Target, the ribonuclease P protein component of Desulforamulus reducens: MKKFVSLKKNSDFRNVYRFGVSAANRYLVLYKFPNKGLGRRFGFSISKKVGKAVCRNRLRRILKELCRFHLDRFSDDCDFVFIVRQTSSDQDFHQMEKHMWHVWGKLNKQEKN

Starting nanobody and first template, numbered sequentially along the chain: EVQLVESGGGVVQPGGSLRLSCAASGFSIIIYDMYWYRQAAGIERELIASIDMDGHTKYVDSVKGRFTISRDNSENTMYLQMNSLRAEDTGLYYCASKSNLLFDGGDQEEYWGQGTLVTVSS

Modelled complex:
Amino acid sequence: MKKFVSLKKNSDFRNVYRFGVSAANRYLVLYKFPNKGLGRRFGFSISKKVGKAVCRNRLRRILKELCRFHLDRFSDDCDFVFIVRQTSSDQDFHQMEKHMWHVWGKLNKQEKN
Amino acid sequence: EVQLVESGGGVVQPGGSLRLSCAASGFSIIIYDMYWYRQAAGIERELIASIDMDGHTKYVDSVKGRFTISRDNSENTMYLQMNSLRAEDTGLYYCASKSNLLFDGGDQEEYWGQGTLVTVSS
Repeated sequence: MKKFVSLKKNSDFRNVYRFGVSAANRYLVLYKFPNKGLGRRFGFSISKKVGKAVCRNRLRRILKELCRFHLDRFSDDCDFVFIVRQTSSDQDFHQMEKHMWHVWGKLNKQEKN
Repeated sequence: EVQLVESGGGVVQPGGSLRLSCAASGFSIIIYDMYWYRQAAGIERELIASIDMDGHTKYVDSVKGRFTISRDNSENTMYLQMNSLRAEDTGLYYCASKSNLLFDGGDQEEYWGQGTLVTVSS
């Protein structure tokens, strides 16, 4: 029942990059920034080096689907931004799922300390 | 209060070494490509070295083999190790950060430092 909401404003992306917590692996960077009661919102940034638009759009769609399927795993009232690195260009859905959970796990371990 | 602050400039004899630092505050460099530029008196600012978010480096021919760019994302800092310095390396050295990302809602951000002076003289 919860809706997937896209982060749209440049200022919202800038706030996430400036003030959010982050973790990275070889394939992804993930930012998390508490918003002020705006629900779960998701943004995607793709490296220009990933490839042509078809490849970039495929990876964006994969991550959107993963986030939509797993909304309950993402903290409410937070903005999340995924940055897709050039190493992701040849990764399929299952590989990207593994990379997403790995970087998500790194981020959550960081915050508990 | 986004800032890039260069340090490590100074006066050095030919053949000497200096290490420049570029410390970022108010944002994380992890998603940015980082650049060193230099500007000699009366000349346009020139790009001399870059390091992308994935760690890939590029250098102009005049510094290749003598200068090494690096980044430490955990310290939010980029470096330029300058060895075998020559008189023609004299100038004001700037760091810059530029995004190489296409993202859903926005245009690219670009930040610049104020510069640190390097003087190579006998």

All structures and binding changes were predicted by computation, and none was measured.

## Mutant 1: H56→S

The binder's H56, in CDR2, grazed target Q86. Basically, the edit pushed predicted binding nowhere, and the template stayed. S56 made no steady contact, suggesting that the histidine had contributed little.

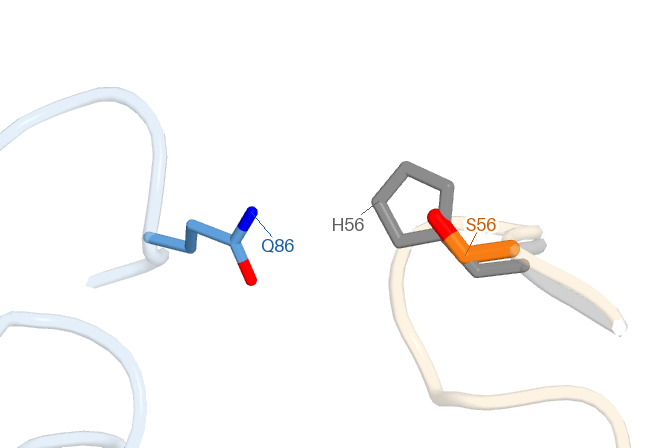
H56→S beside target Q86, with the old side chain gray, the new one orange and target residues blue. Here and below, any dashes link polar atoms that lie close in one sampled model; a bond that most other predictions lack is treated as absent in the text.

## Mutant 2: F103→G

F103, in CDR3, lay against target F13 and S45. Relative to the template, modelled binding improved, and the edit was carried forward. G103 only brushed target F44, S45 and R60, while binder I30 gained contact with target V29. A small, flexible residue may have let the loop settle more easily.

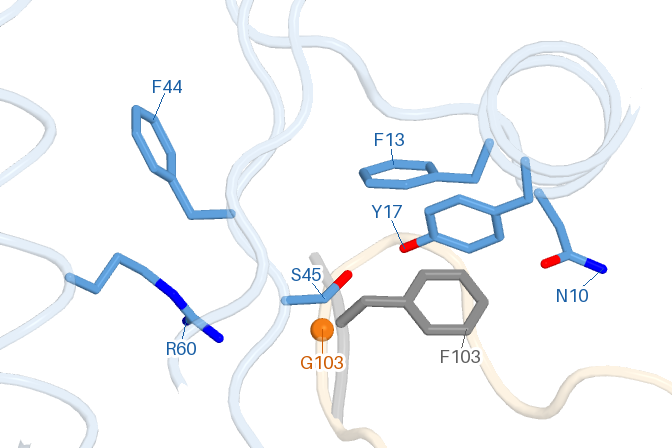
F103→G among target N10, F13, Y17, F44, S45 and R60.

## Mutant 3: L102→T

CDR3's L102 formed a backbone-to-backbone hydrogen bond with target I46 and rested on target K48 and R56. There was reason to expect stronger binding from threonine, so this mutant became the template. T102 kept those contacts and also packed against I46. Binder D104 gained contact with target G43 and F44, and binder D107 a salt bridge to K48, though the I30 packing lapsed. A smaller, polar side chain probably suited these charged surroundings.

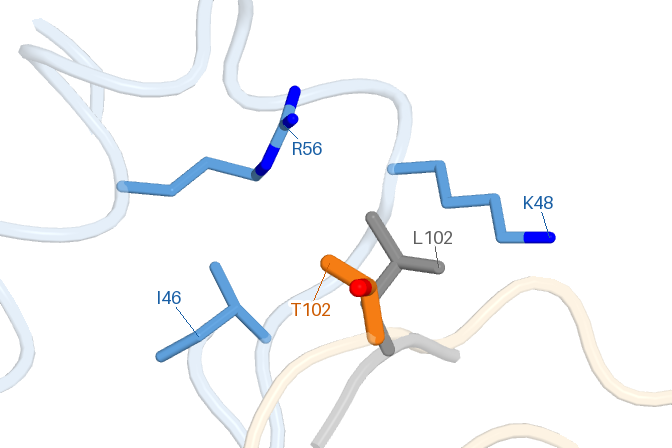
L102→T beside target I46, K48 and R56.

## Mutant 4: N100→R

N100, in CDR3, leaned on target K48, their backbones hydrogen-bonded. The edit sharply decreased predicted affinity and was dropped. The binder could not be placed reliably, leaving no contacts to explain the loss.

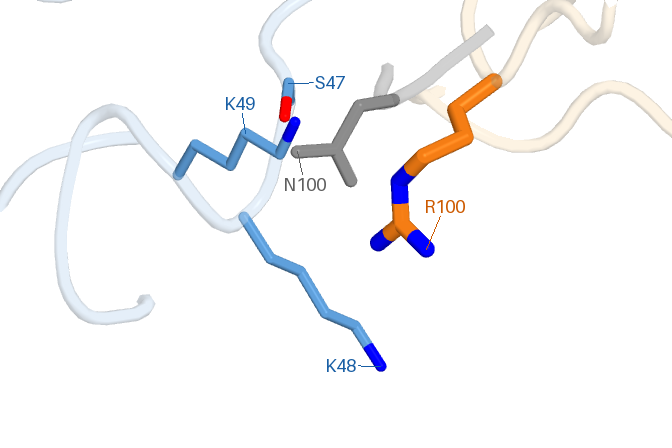
N100→R with target S47, K48 and K49.

## Mutant 5: F27→V and S99→L

F27, in CDR1, skimmed target R18, and S99, in CDR3, had no steady partner. Under the two edits, computed affinity moved upward, and both entered the template. V27 lightly touched target Y17 and R18, and L99 settled against Y17. Binder T102 lost contact with target R56, and binder D107 its salt bridge. Covering the tyrosine ring may have helped, but neither edit could be credited alone.

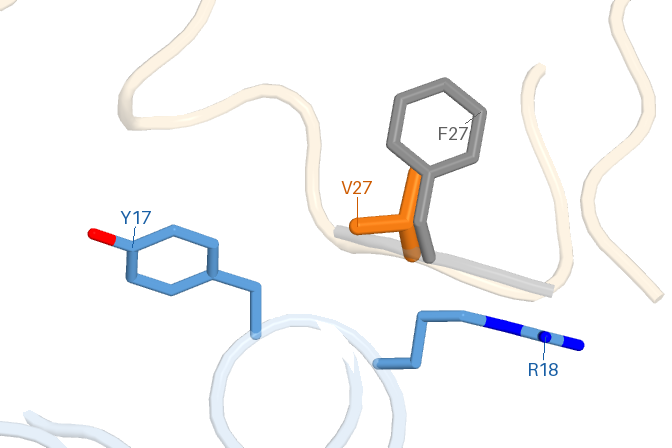
F27→V near target Y17 and R18.

## Mutant 6: T102→L

Binder T102 bonded to the backbone of target I46 and sat against I46 and K48. Restoring leucine pushed predicted binding far downward, so threonine stayed. The pose shifted, putting L102 against target N10, F13, R14 and Y17, and binder N100 lost its backbone bond to K48. Leucine's preference for the aromatic patch may have pulled the loop out of register.

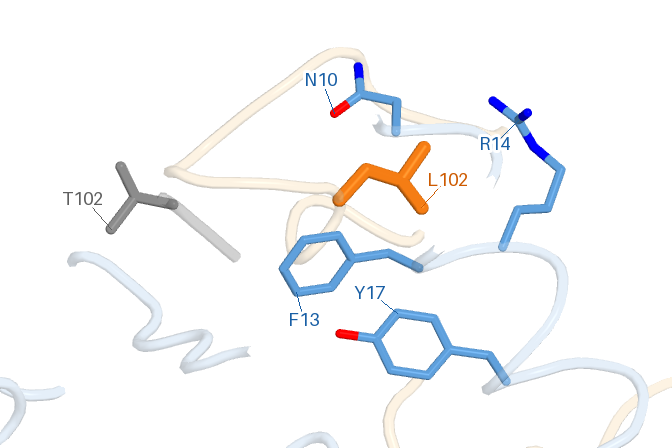
T102→L by target N10, F13, R14 and Y17, with the old binder laid onto the new pose.

## Mutant 7: L101→H and G105→K

In CDR3, L101 nestled against target S45, I46, S47 and I83, while G105 grazed target N10, F13, Y17 and S45. Relative to the template, modelled binding deteriorated greatly, and neither edit was kept. H101 hydrogen-bonded to S45 but lost I83, and K105 met target K8 and F13. Lost hydrophobic contact or added positive charge near a basic surface could have been responsible.

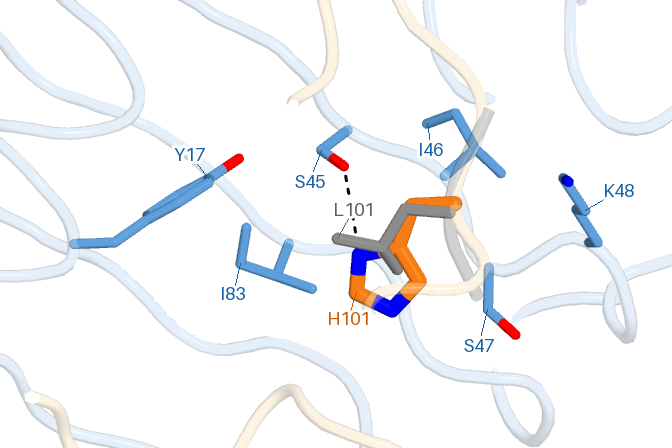
L101→H among target Y17, S45, I46, S47, K48 and I83.

## Mutant 8: D104→E

CDR3's D104 touched target F13 and made backbone hydrogen bonds with target F44 and S45. Binding was expected to be neither stronger nor weaker, and the template stood. E104 lost the F44 bond but formed a salt bridge with target K8, and binder G105 bonded to target Y17. The gains and the loss plausibly cancelled.

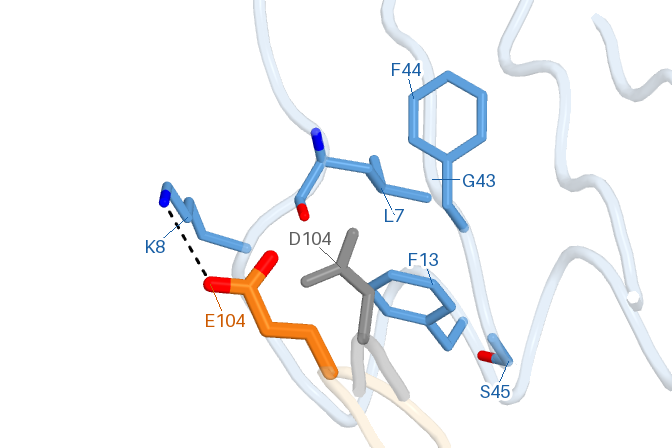
D104→E with target L7, K8, F13, G43, F44 and S45.

## Mutant 9: H56→Y

Binder H56 made glancing contact with target K49 and Q86. The edit did not appreciably alter predicted affinity and was set aside. Y56 rested more fully on Q86, but, as with serine, the position seemed to matter little.

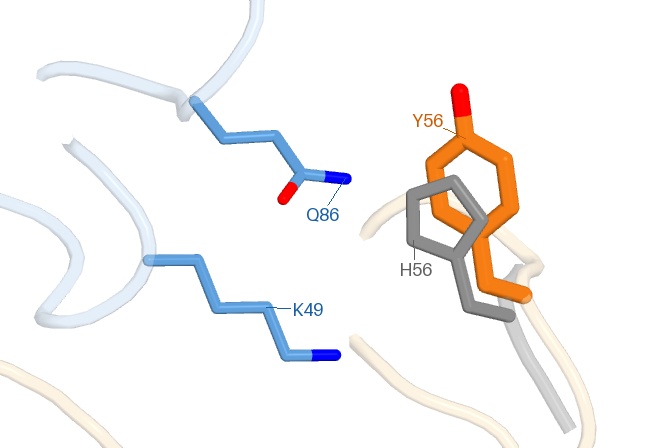
H56→Y near target K49 and Q86.

## Mutant 10: I31→V

I31, in CDR1, fitted against target Y17, V29, Y31 and I83. Under this edit, computed affinity moved downward, and isoleucine was retained. V31 no longer reached Y17, and binder N100 lost its packing against target K48. The hydrophobic patch apparently needed isoleucine's extra carbon.

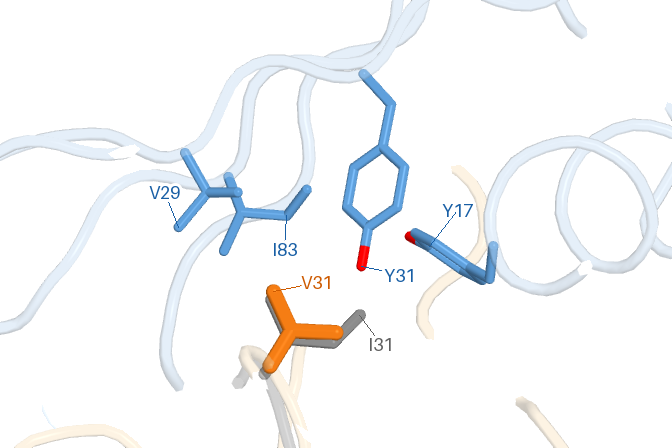
I31→V against target Y17, V29, Y31 and I83.

## Mutant 11: L99→D

Binder L99 lay on target Y17. Basically, aspartate left predicted binding where it was, and the template kept leucine. D99 had no steady contact, which suggested that covering Y17 from this position was dispensable.

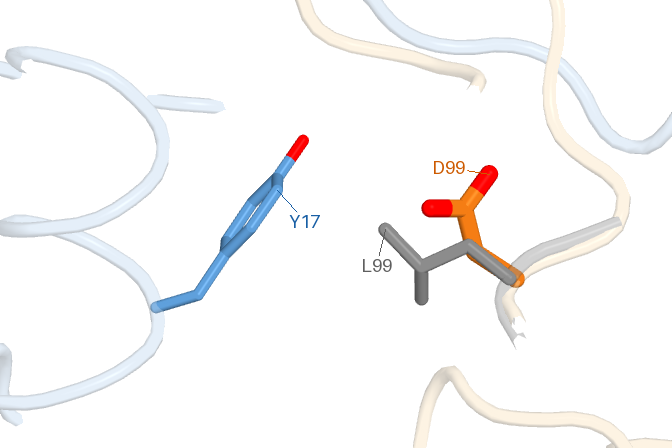
L99→D beside target Y17.

## Mutant 12: I30→D

CDR1's I30 brushed target A24, V29 and Y31. Modelled binding deteriorated relative to the template, and the edit was discarded. D30 found no lasting partner, and binder M53 lost its packing against target R85. A charge was probably unwelcome at the rim of this nonpolar patch.

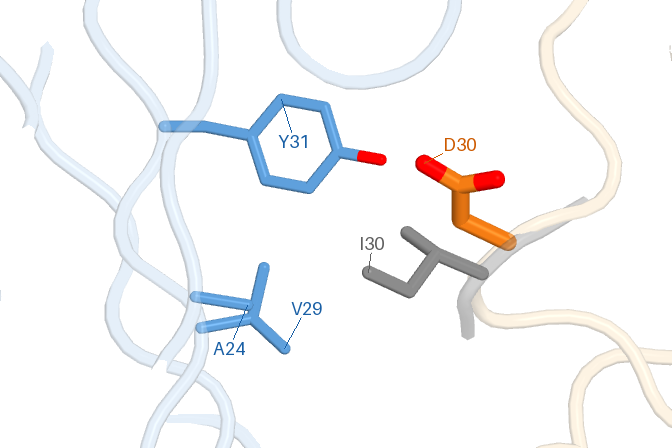
I30→D near target A24, V29 and Y31.

## Mutant 13: N100→R

Binder N100 still touched target K48 and bonded to its backbone, in a template that now held V27 and L99. There was reason to expect stronger binding from arginine, and the edit was adopted. The pose shifted, and R100 only grazed target S45. Binder L101 left target S45, S47 and I83 for N10 and R14, and binder D33 gained a salt bridge to target K49. The benefit likely came from this rearrangement. Given mutant 4, it appeared to depend on V27, L99 or both.

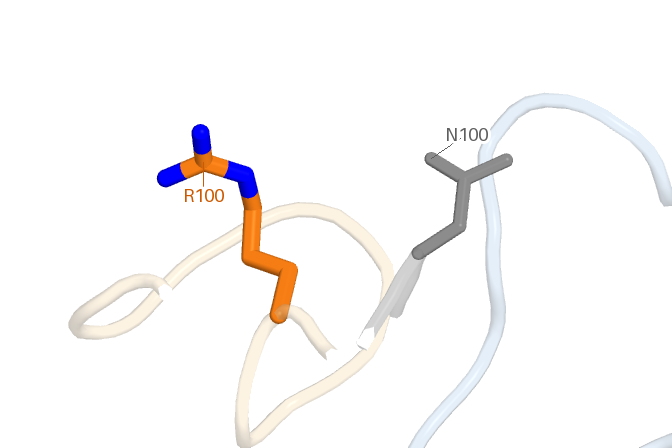
N100→R, with the old binder laid onto the new pose and no target residue close enough to draw.

## Mutant 14: G26→D

G26, in CDR1, just reached target R18. The edit greatly decreased predicted affinity and was not kept. D26 made a backbone hydrogen bond to R18, but the pose moved: binder D33 lost its salt bridge, and binder L101 returned from target N10 and R14 to S45. Partly undoing the previous rearrangement seemed the likely cost.

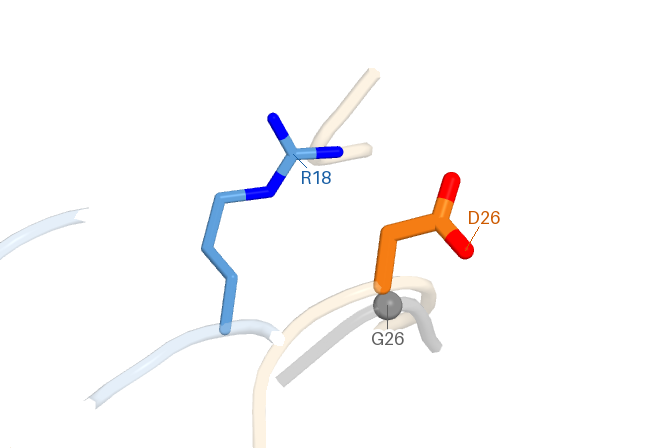
G26→D beside target R18.

## Mutant 15: M53→F and T102→L

CDR2's M53 touched target I83 and made a backbone hydrogen bond to target R85. Binder T102 touched target F13 and bonded to the backbone of target I46. Under these edits, computed affinity fell steeply, and the template stayed. F53 kept methionine's contacts and added packing against R85. L102 lost the I46 bond, and binder D104 lost its own I46 bond, its packing against target R56 and its salt bridge to target R60. Together with mutant 6, this cast suspicion on leucine, although M53→F was never tested alone.

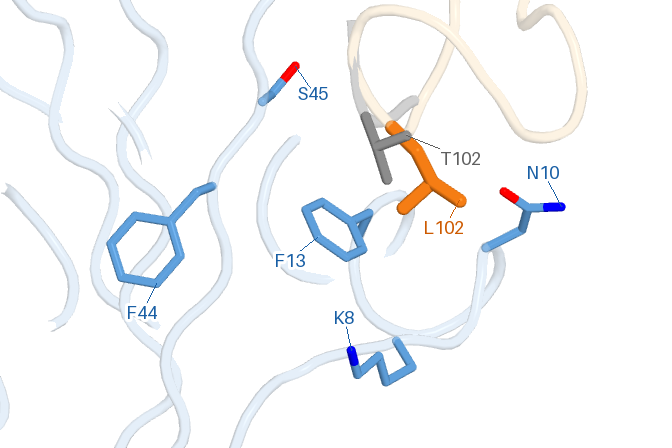
T102→L among target K8, N10, F13, F44 and S45.

## Mutant 16: L99→F

Binder L99 still rested on target Y17. Phenylalanine pushed predicted binding downward and was rejected. F99 also lay against Y17, so the contacts did not explain the decline.

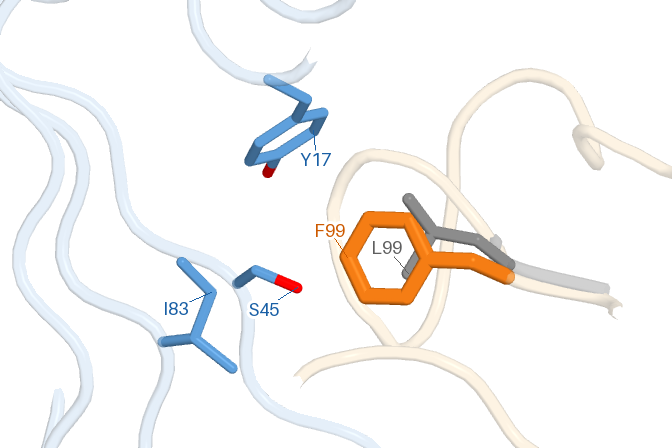
L99→F with target Y17, S45 and I83.

## Mutant 17: E109→D

E109, in CDR3, lay along target R14 and formed a salt bridge with it. Modelled binding persisted essentially unchanged, as did the template. D109 preserved both interactions, suggesting that either side-chain length could deliver the charge.

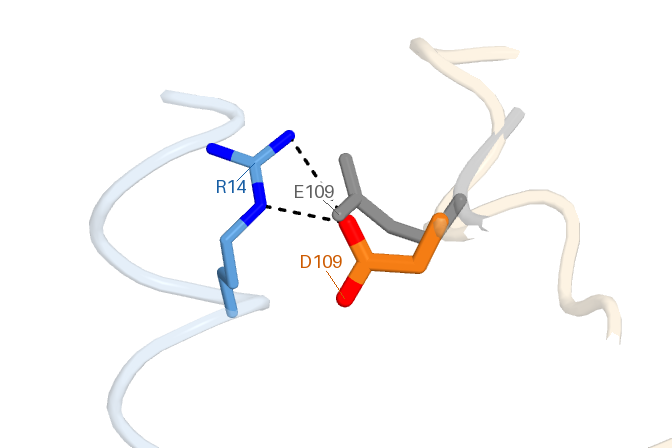
E109→D beside target R14.

## Mutant 18: I31→L and D52→S

Binder I31 contacted target Y17, V29, Y31 and I83, and CDR2's D52 formed a salt bridge with target K49. Binding was expected to be far weaker, and both edits were dropped. No reliable placement emerged, so altered hydrophobic shape and lost charge remained possible causes that could not be separated.

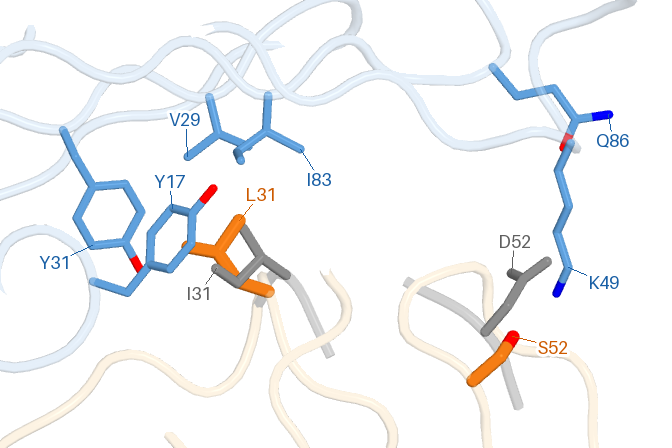
I31→L and D52→S with target Y17, V29, Y31, K49, I83 and Q86.

## Best design and what the predictions favored

Mutant 13 ranked best, with predicted binding far above the start. It carried F27→V, S99→L, N100→R, L102→T and F103→G.

Its sequence: EVQLVESGGGVVQPGGSLRLSCAASGVSIIIYDMYWYRQAAGIERELIASIDMDGHTKYVDSVKGRFTISRDNSENTMYLQMNSLRAEDTGLYYCASKLRLTGDGGDQEEYWGQGTLVTVSS

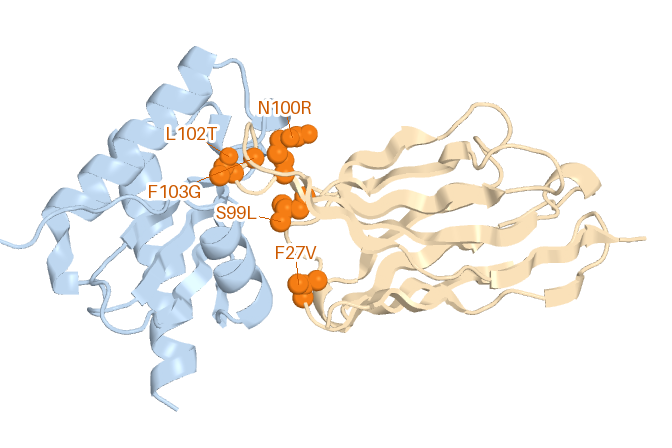
The whole final complex, with the target pale blue, the binder pale orange and side chains that differ from the start as orange spheres.

The predictions favored hydrophobic anchors surrounded by acidic residues. Binder I31 covered target Y17, V29, Y31 and I83, while binder L101 lay against target N10, F13, R14 and Y17, and binder M53 against target I83. Salt bridges joined binder D33 and D52 to target K49, D54 to target R85, D104 to target R56 and R60, and D107 and E109 to target R14.

In CDR3, they favored threonine at 102 and glycine at 103, whose backbones bonded to target I46 and S45, respectively. Arginine at 100 helped only in the template carrying V27 and L99. Binder position 56 was tolerant, and either acid served at 109, as at 104 in the earlier pose.

The predictions argued against shortening binder I31, placing aspartate at 26 or 30, phenylalanine at 99 or 103, or leucine at 102. They also disfavored the pairs L101→H with G105→K and I31→L with D52→S.